# Side-chain replacements in a minibinder against a Taibaiella DUF6265 protein

The target was a DUF6265 family protein from Taibaiella, or possibly one domain of it. Its site lay mostly on β-strands, where leucine and alanine side chains were bordered by polar and charged residues.

Target sequence: MKRQLTLCSGIAALLLCSSWLPGKPDPMAKVSWLTGTWESKTSRGSLFEEWLRLNDSTLAGRSYVLHGKDTMVLETIRLCREDREWYYIPVVKDQNEGKPVKFRMINTEGEALVFENPEHDFPQVITYRKTGKDALIAEISGKAKGNARKETFPMKRIAGN

Starting 76-residue minibinder: MELEEKDVEKILKNPSFLKVLFEYYGKDDEELKKKAWKLYQEKKLKIPKKELLDILEDNDPEKFKKFIKNLIKKIQ

Modelled complex:
């Protein structure tokens, strides 16, 4: 005369019954925090960066400044996932269609996004470091003419989305 | 994640985002990319929001290219 299954199995069963898992993980989870509009205030005025999800493999980015009511776009970027890798790809505006400029994400732990192209003149490294839900530090760095160079842009999320 | 019509409207209002869209979906058809962008810059290419939303949710480059080709055909 032995063994009784205890009703404590019911608590474990409740945990298992609540485990109907949703579908697949979001393929954009690594980068989705970047979406929205960000502002860096500088002595010469504000710099803005806006990121929009296009699909399950791409964010579209633009940086711009405002002159009165006019928007002056400085850079347009594709941030896209290809073959399990993330790439930061400035959109070419120039007629000089030399080697494509692609920055590959370096495998990092945590919430920093680090993109590298050692063959580029400057920058060779682009970094987005999340410092809060509504705060990040963007950074470009590398060597210019043999000298170490770094530019940092603390940014705050602004209203919109 | 689901796109909404407001997201598509933002893409269509901002040439930078539309450029990224053409660069992504048209990357292996340079002639289509150039023609579509030229017609867009000339204000001849009208892209319907609802159809674009459906295409972006499918995330299918061939469906996107067919959609753009059909829009261009209507301009003739």
């Amino acid at each position: 005369m032995k063994r009784q299954l205890t009703l404590c199995s019911g608590i474990a069963a409740l945990l298992l019954c609540s485990s109907w898992l949703p579908g697949k993980p979001d393929p954009m989870a690594k980068v989705s925090w970047l979406t929205g509009t960000w502002e860096s205030k500088t002595s010469r005025g504000s710099l803005f960066e806006e990121w929009l999800r296009l699909n399950d493999s791409t964010l579209a980015g633009r940086s711009y400044v405002l002159h009165g009511k006019d928007t002056m776009v400085l850079e347009t970027i594709r941030l896209c996932r290809e073959d399990r890798e993330w790439y930061y790809i400035p959109v070419v505006k120039d007629q000089n269609e030399g080697k494509p400029v692609k920055f590959r994400m370096i495998n990092t732990e945590g919430e920093a996004l680090v993109f590298e192209n050692p063959e580029h003149d400057f920058p060779q490294v682009i970094t987005y470091r999340k410092t809060g839900k509504d705060a990040l530090i963007a950074e470009i760095s590398g060597k210019a003419k043999g000298n170490a160079r770094k530019e940092t842009f603390p940014m705050k999320r602004i209203a919109g989305n | 994640m689901e796109l909404e019509e407001k997201d598509v409207e933002k893409i269509l209002k901002n040439p930078s985002f539309l450029k990224v869209l053409f660069e992504y979906y048209g990357k292996d058809d340079e002639e289509l990319k150039k023609k579509a962008w030229k017609l867009y810059q000339e204000k001849k290419l009208k892209i319907p929001k609802k159809e674009l939303l459906d295409i972006l949710e499918d995330n299918d480059p061939e469906k996107f290219k067919k959609f753009i080709k059909n829009l261009i055909k209507k301009i003739q």

All structures and binding changes described here were computed, and none was measured. Each mutant was built from and compared with the baseline, the best design up to that point. Replacements were carried forward only where stated.

## 1. Phenylalanine 17 to lysine

After the replacement of phenylalanine 17 with lysine, predicted affinity was far lower. Phe17, in binder helix 2, had rested against target Glu50, Leu52, Ala60, Gly61 and Arg62. The mutant could not be placed reliably, probably because a flexible, charged side chain was a poor substitute for a ring covering nonpolar surface.

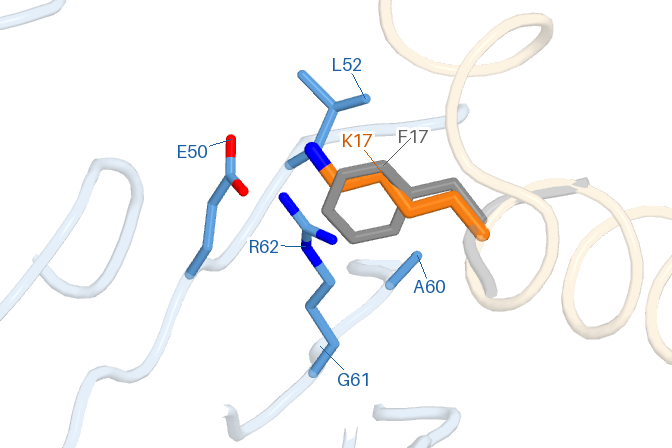
Phenylalanine 17 to lysine, laid onto the baseline pose, with the old side chain gray, the new one orange, and target Glu50, Leu52, Ala60, Gly61 and Arg62 blue. Only one of the repeated predictions is pictured each time, with dashes for its possible hydrogen bonds; the text follows the consensus of the predictions, so the two can differ.

## 2. Lysine 34 to glutamate

Changing lysine 34 to glutamate was expected to leave affinity about the same. Neither side chain at this helix 3 position made steady contact with the target, which may explain why reversing the charge was tolerated.

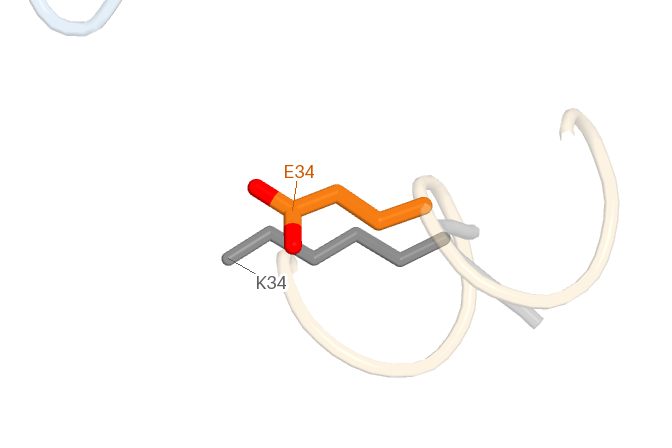
Lysine 34 to glutamate, with no target residue near enough to draw.

## 3. Positions 17 and 59

Changing phenylalanine 17 to tyrosine and asparagine 59 to valine hindered predicted binding. Binder Tyr17 kept the ring's contacts and added hydrogen bonds to target Glu50 and Arg62. In a binder loop, Val59 touched target Asn55 and Asp56 but lacked asparagine's hydrogen bond to Asn55. Either that loss or the cost of burying a hydroxyl could have been responsible.

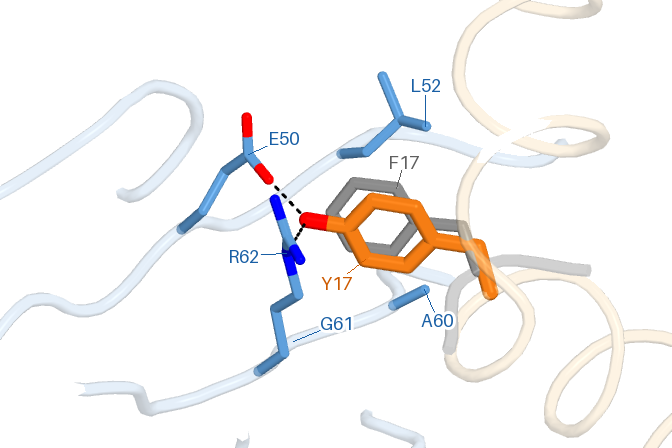
Phenylalanine 17 to tyrosine, beside target Glu50, Leu52, Ala60, Gly61 and Arg62.

## 4. Positions 14, 16, 17 and 25

Against the baseline, the mutant combining asparagine 14 to serine, serine 16 to phenylalanine, phenylalanine 17 to isoleucine and tyrosine 25 to lysine was predicted to bind far worse. Binder Asn14, Ser16 and Tyr25 had hydrogen-bonded to target Arg62, Thr76 and Asn55, respectively. With these and the Phe17 ring replaced together, no reliable binding mode emerged, and no single cause could be assigned.

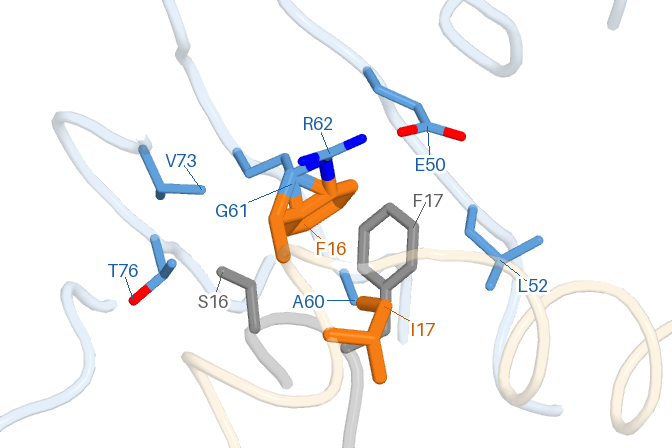
Serine 16 to phenylalanine and phenylalanine 17 to isoleucine, with target residues including Leu52, Ala60, Arg62, Val73 and Thr76.

## 5. Tyrosine 24 to histidine

After the change of tyrosine 24 to histidine, computed affinity was higher. In binder helix 2, Tyr24 had hydrogen-bonded to target Ser57, whereas His24 lay against target Thr58 and Arg78 and hydrogen-bonded to both. The shorter polar side chain apparently suited these strand residues, although binder Ser16 lost contact with target Thr76. This mutant became the baseline.

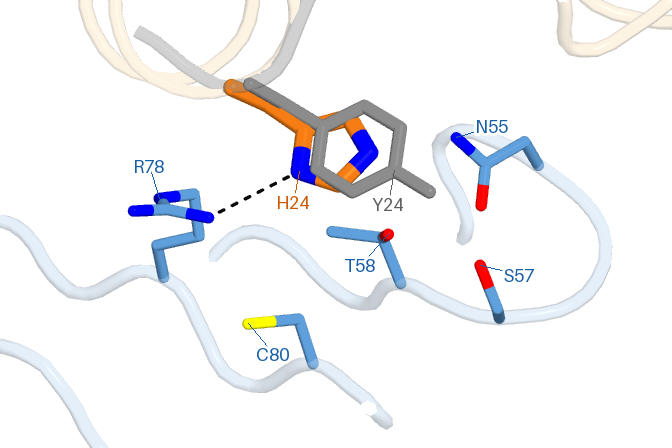
Tyrosine 24 to histidine, near target Asn55, Ser57, Thr58, Arg78 and Cys80.

## 6. Positions 16 and 26

Changing serine 16 to alanine and glycine 26 to phenylalanine was expected to raise affinity. Binder Ala16 stayed against target Arg62 and also reached Val73, while binder Leu21 gained contact with target Leu54. Alanine may have suited both helix 2 and its nonpolar neighbor. Phe26, in a binder loop, made no lasting target contact, but an indirect contribution could not be excluded. Both replacements were kept.

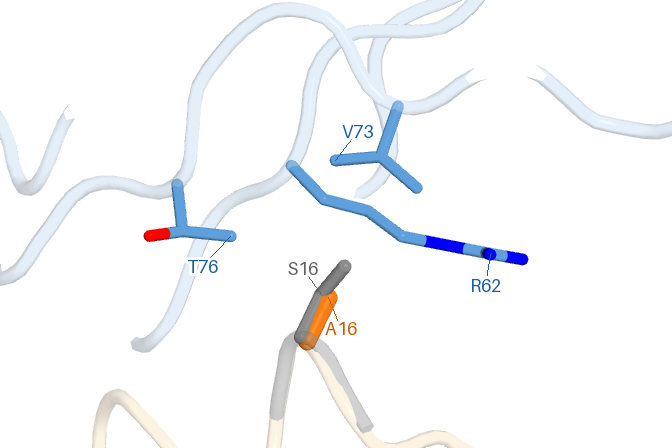
Serine 16 to alanine, facing target Arg62, Val73 and Thr76.

## 7. Positions 20 and 24

Changing valine 20 to aspartate and histidine 24 to lysine greatly hindered modelled binding. Binder Val20 had sat against target Leu54, Ala60, Ile77 and Arg78. The binder now adopted a different pose, with Asp20 forming a salt bridge to target Arg62 and Lys24 hydrogen-bonding to the backbone of target Leu74. The original pose would presumably have buried a carboxylate and brought lysine near the positive target Arg78.

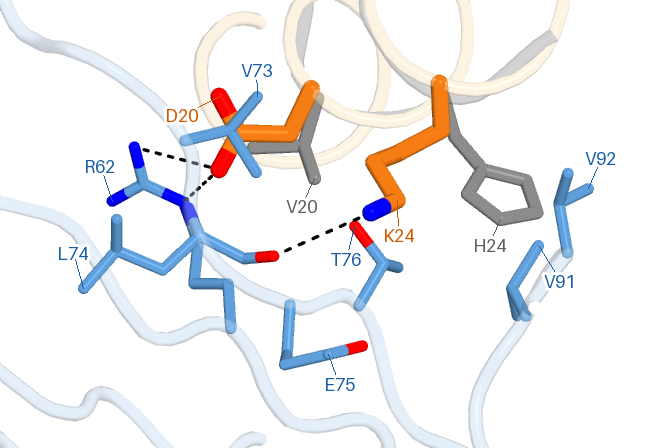
Valine 20 to aspartate and histidine 24 to lysine, with the old binder laid onto the new pose near target Arg62, Val73, Leu74 and Thr76.

## 8. Positions 19, 24, 27 and 33

Relative to the baseline, lysine 19 to glutamate, histidine 24 to aspartate, lysine 27 to glutamine and lysine 33 to arginine together gave better predicted binding. Binder Asp24 formed a salt bridge with target Arg78 and hydrogen bonds with Asn55 and Thr58. Binder Gln27 gave up lysine's salt bridge to target Glu82 but lay against Arg78 without a like charge. Binder Glu19 lost lysine's contact with target Val91, and both it and Arg33 only grazed the target.

Better charge matching around target Arg78 was a plausible explanation, though no replacement was isolated. All four entered the baseline.

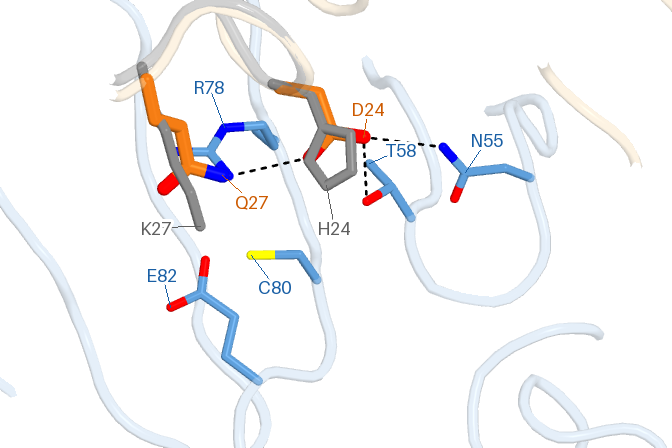
Histidine 24 to aspartate and lysine 27 to glutamine, with target Asn55, Thr58, Arg78, Cys80 and Glu82.

## 9. Positions 1, 16, 23 and 57

After changes of methionine 1 to tyrosine, alanine 16 to leucine, glutamate 23 to serine and glutamate 57 to lysine, predicted affinity was far lower. Binder Leu16 lost contact with target Arg62, and binder Ser23 lacked glutamate's contacts with target Val91 and Gln95. The salt bridge from binder Lys10 to target Glu50 also disappeared. These losses seemingly outweighed closer contact between binder Tyr1 and target Arg53, while binder Lys57 merely brushed target Asp56.

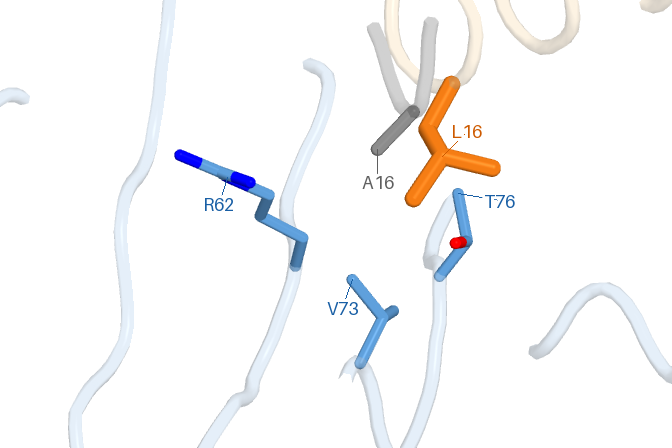
Alanine 16 to leucine, beside target Arg62, Val73 and Thr76.

## 10. Tyrosine 25 to threonine

Changing tyrosine 25 to threonine was expected to lower affinity sharply. At the end of binder helix 2, Tyr25 had rested on target Asn55 and hydrogen-bonded to it. Threonine, probably too short to reach, made no steady contact. Binder Asn59 also traded its hydrogen bonds to target Asn55 and Ser57 for one to the Asp56 backbone.

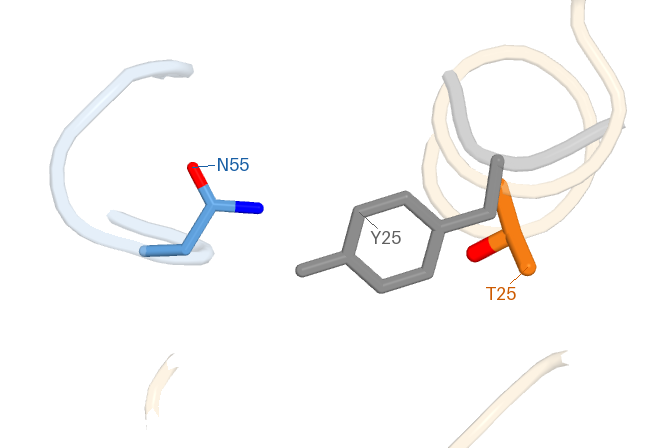
Tyrosine 25 to threonine, with target Asn55.

## 11. Positions 3 and 25

Changing leucine 3 to proline and tyrosine 25 to phenylalanine strongly hindered predicted binding. Binder Phe25 kept the ring but lost the hydrogen bond to target Asn55 and scarcely reached it, suggesting that the hydroxyl mattered. Binder Leu3 had made only marginal contacts, though proline in that loop might also have contributed.

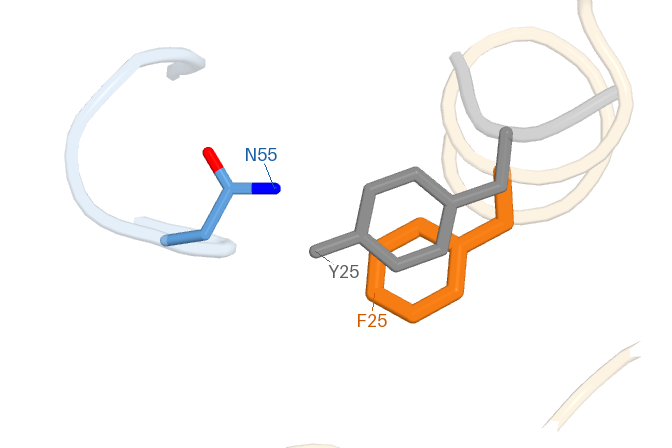
Tyrosine 25 to phenylalanine, with target Asn55.

## 12. Positions 10, 27, 30 and 56

Compared with the baseline, the mutant carrying lysine 10 to arginine, glutamine 27 to arginine, glutamate 30 to tyrosine and leucine 56 to glutamine was predicted to bind worse. Arg10, in binder helix 1, kept the salt bridge to target Glu50 but approached target Arg62, and binder Arg27 sat near target Arg78. Repulsion may have outweighed a new hydrogen bond from binder Gln56 to the backbone of target Leu54. Binder Tyr30 hardly met the target.

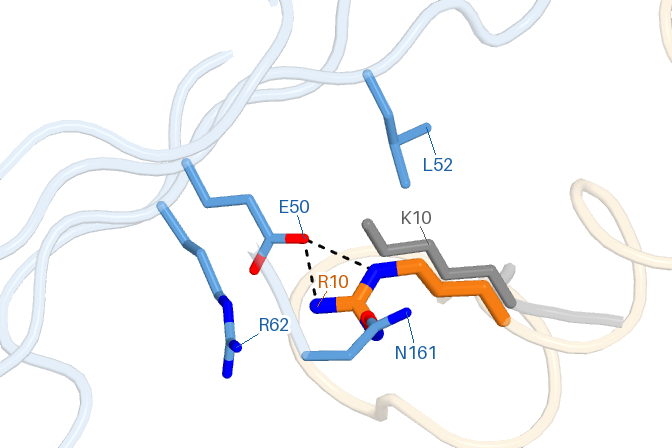
Lysine 10 to arginine, near target Glu50, Leu52, Arg62 and Asn161.

## 13. Positions 17, 21, 27 and 59

After changes of phenylalanine 17 to tyrosine, leucine 21 to phenylalanine, glutamine 27 to histidine and asparagine 59 to lysine, computed affinity was far lower. Binder Phe21 and His27 only grazed target Leu54 and Arg78, respectively. Binder Lys59 exchanged hydrogen bonds to target Asn55 and Ser57 for a salt bridge to Asp56, and binder Tyr17 again hydrogen-bonded to target Glu50. As in mutant 3, the new polar contacts apparently did not compensate.

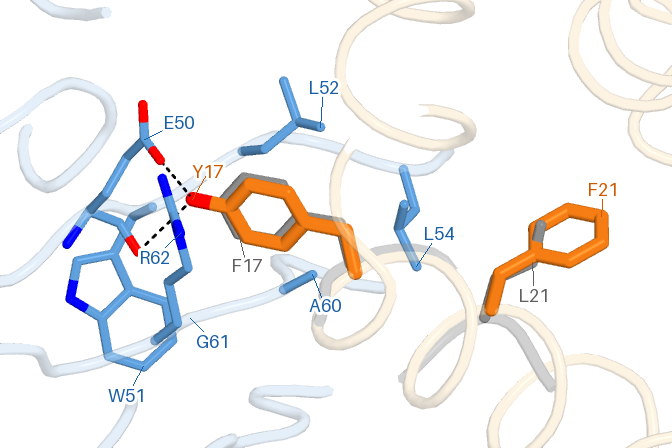
Phenylalanine 17 to tyrosine and leucine 21 to phenylalanine, with target residues including Glu50, Leu52, Leu54, Ala60 and Arg62.

## 14. Positions 16 and 25

Changing alanine 16 to valine and tyrosine 25 to asparagine was expected to lower affinity greatly. Binder Val16 kept alanine's contacts and added target Thr76, but binder Asn25, like threonine earlier, lost hold of target Asn55. A polar group without tyrosine's reach seemed insufficient, although valine could have shared the cost.

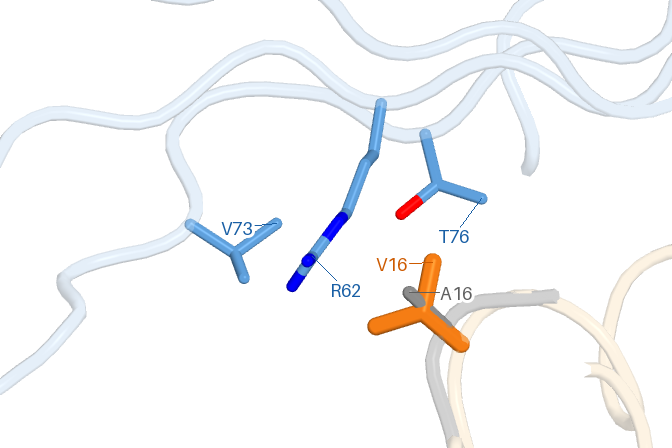
Alanine 16 to valine, facing target Arg62, Val73 and Thr76.

## 15. Positions 20 and 59

Changing valine 20 to methionine and asparagine 59 to tyrosine severely hindered modelled binding. Binder Met20 kept valine's partners and added a backbone hydrogen bond with target Arg78. However, binder Tyr59 lacked the hydrogen bonds to target Asn55 and Ser57, and binder Asp24 lost contact with target Thr58. Added bulk at either position may have disturbed this polar network.

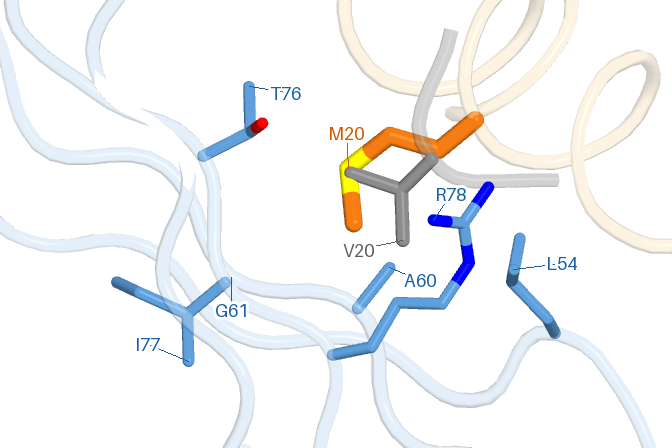
Valine 20 to methionine, among target Leu54, Ala60, Gly61, Thr76, Ile77 and Arg78.

## 16. Positions 10, 16, 24 and 33

Against the baseline, lysine 10 to arginine, alanine 16 to tyrosine, aspartate 24 to tyrosine and arginine 33 to leucine together gave far worse predicted binding. Binder Tyr24 returned to target Ser57, forfeiting the salt bridge to Arg78 and the hydrogen bonds to Asn55 and Thr58. Binder Tyr16 shifted from target Arg62 to Thr76. These seemed the likelier causes, since binder Arg10 kept lysine's contacts and position 33 had been peripheral.

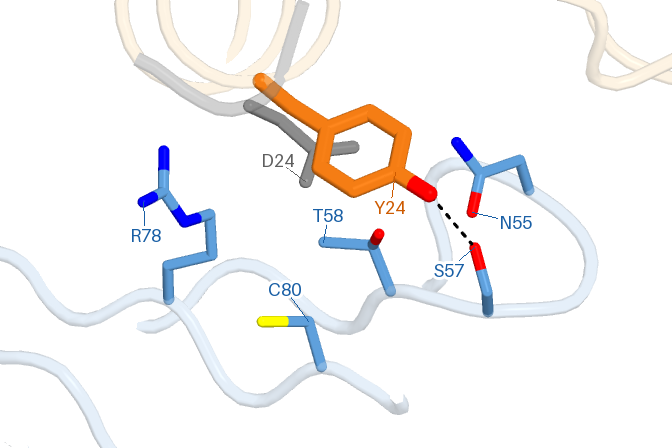
Aspartate 24 to tyrosine, near target Asn55, Ser57, Thr58, Arg78 and Cys80.

## 17. Arginine 33 to methionine

After the change of arginine 33 to methionine, predicted affinity was about the same. This position in binder helix 3 lost only a glancing contact with target Gln95, which probably contributed little. The baseline was retained.

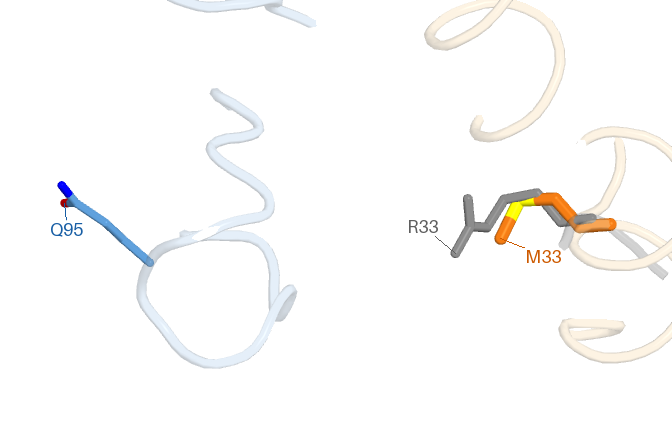
Arginine 33 to methionine, with target Gln95.

## Final design and what the predictions favored

Mutant 8 was the best design, with a confidently modelled interface and far better predicted binding than the start. It carried serine 16 to alanine, lysine 19 to glutamate, tyrosine 24 to aspartate, glycine 26 to phenylalanine, lysine 27 to glutamine and lysine 33 to arginine.

Final sequence: MELEEKDVEKILKNPAFLEVLFEDYFQDDEELRKKAWKLYQEKKLKIPKKELLDILEDNDPEKFKKFIKNLIKKIQ

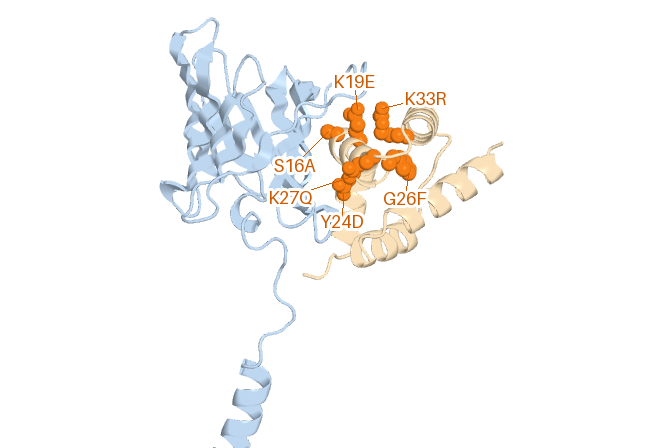
The final complex, with the target pale blue, the binder pale orange, and side chains differing from the start as orange spheres.

The predictions favored a nonpolar face on binder helix 2: Phe17 over target Leu52, Ala60 and Gly61, flanked by a small Ala16, a compact Val20 and Leu21. Beside it, they favored a hydrogen-bond network from binder Asp24, Tyr25 and Asn59 to target Asn55, Ser57 and Thr58. Target Arg78 appeared best matched by an acid at binder position 24 and a neutral glutamine at 27. At the edges, binder Lys10 paired with target Glu50, and binder Glu23 with target Gln95.

Single replacements most clearly supported keeping binder Phe17 and Tyr25 and placing a polar side chain shorter than tyrosine at 24, while positions 33 and 34 tolerated the changes tried. The combined mutants argued, less directly, against charge at 20, extra bulk at 16, 20 or 21, replacing Asn59, and bringing positive charge near target Arg62 or Arg78.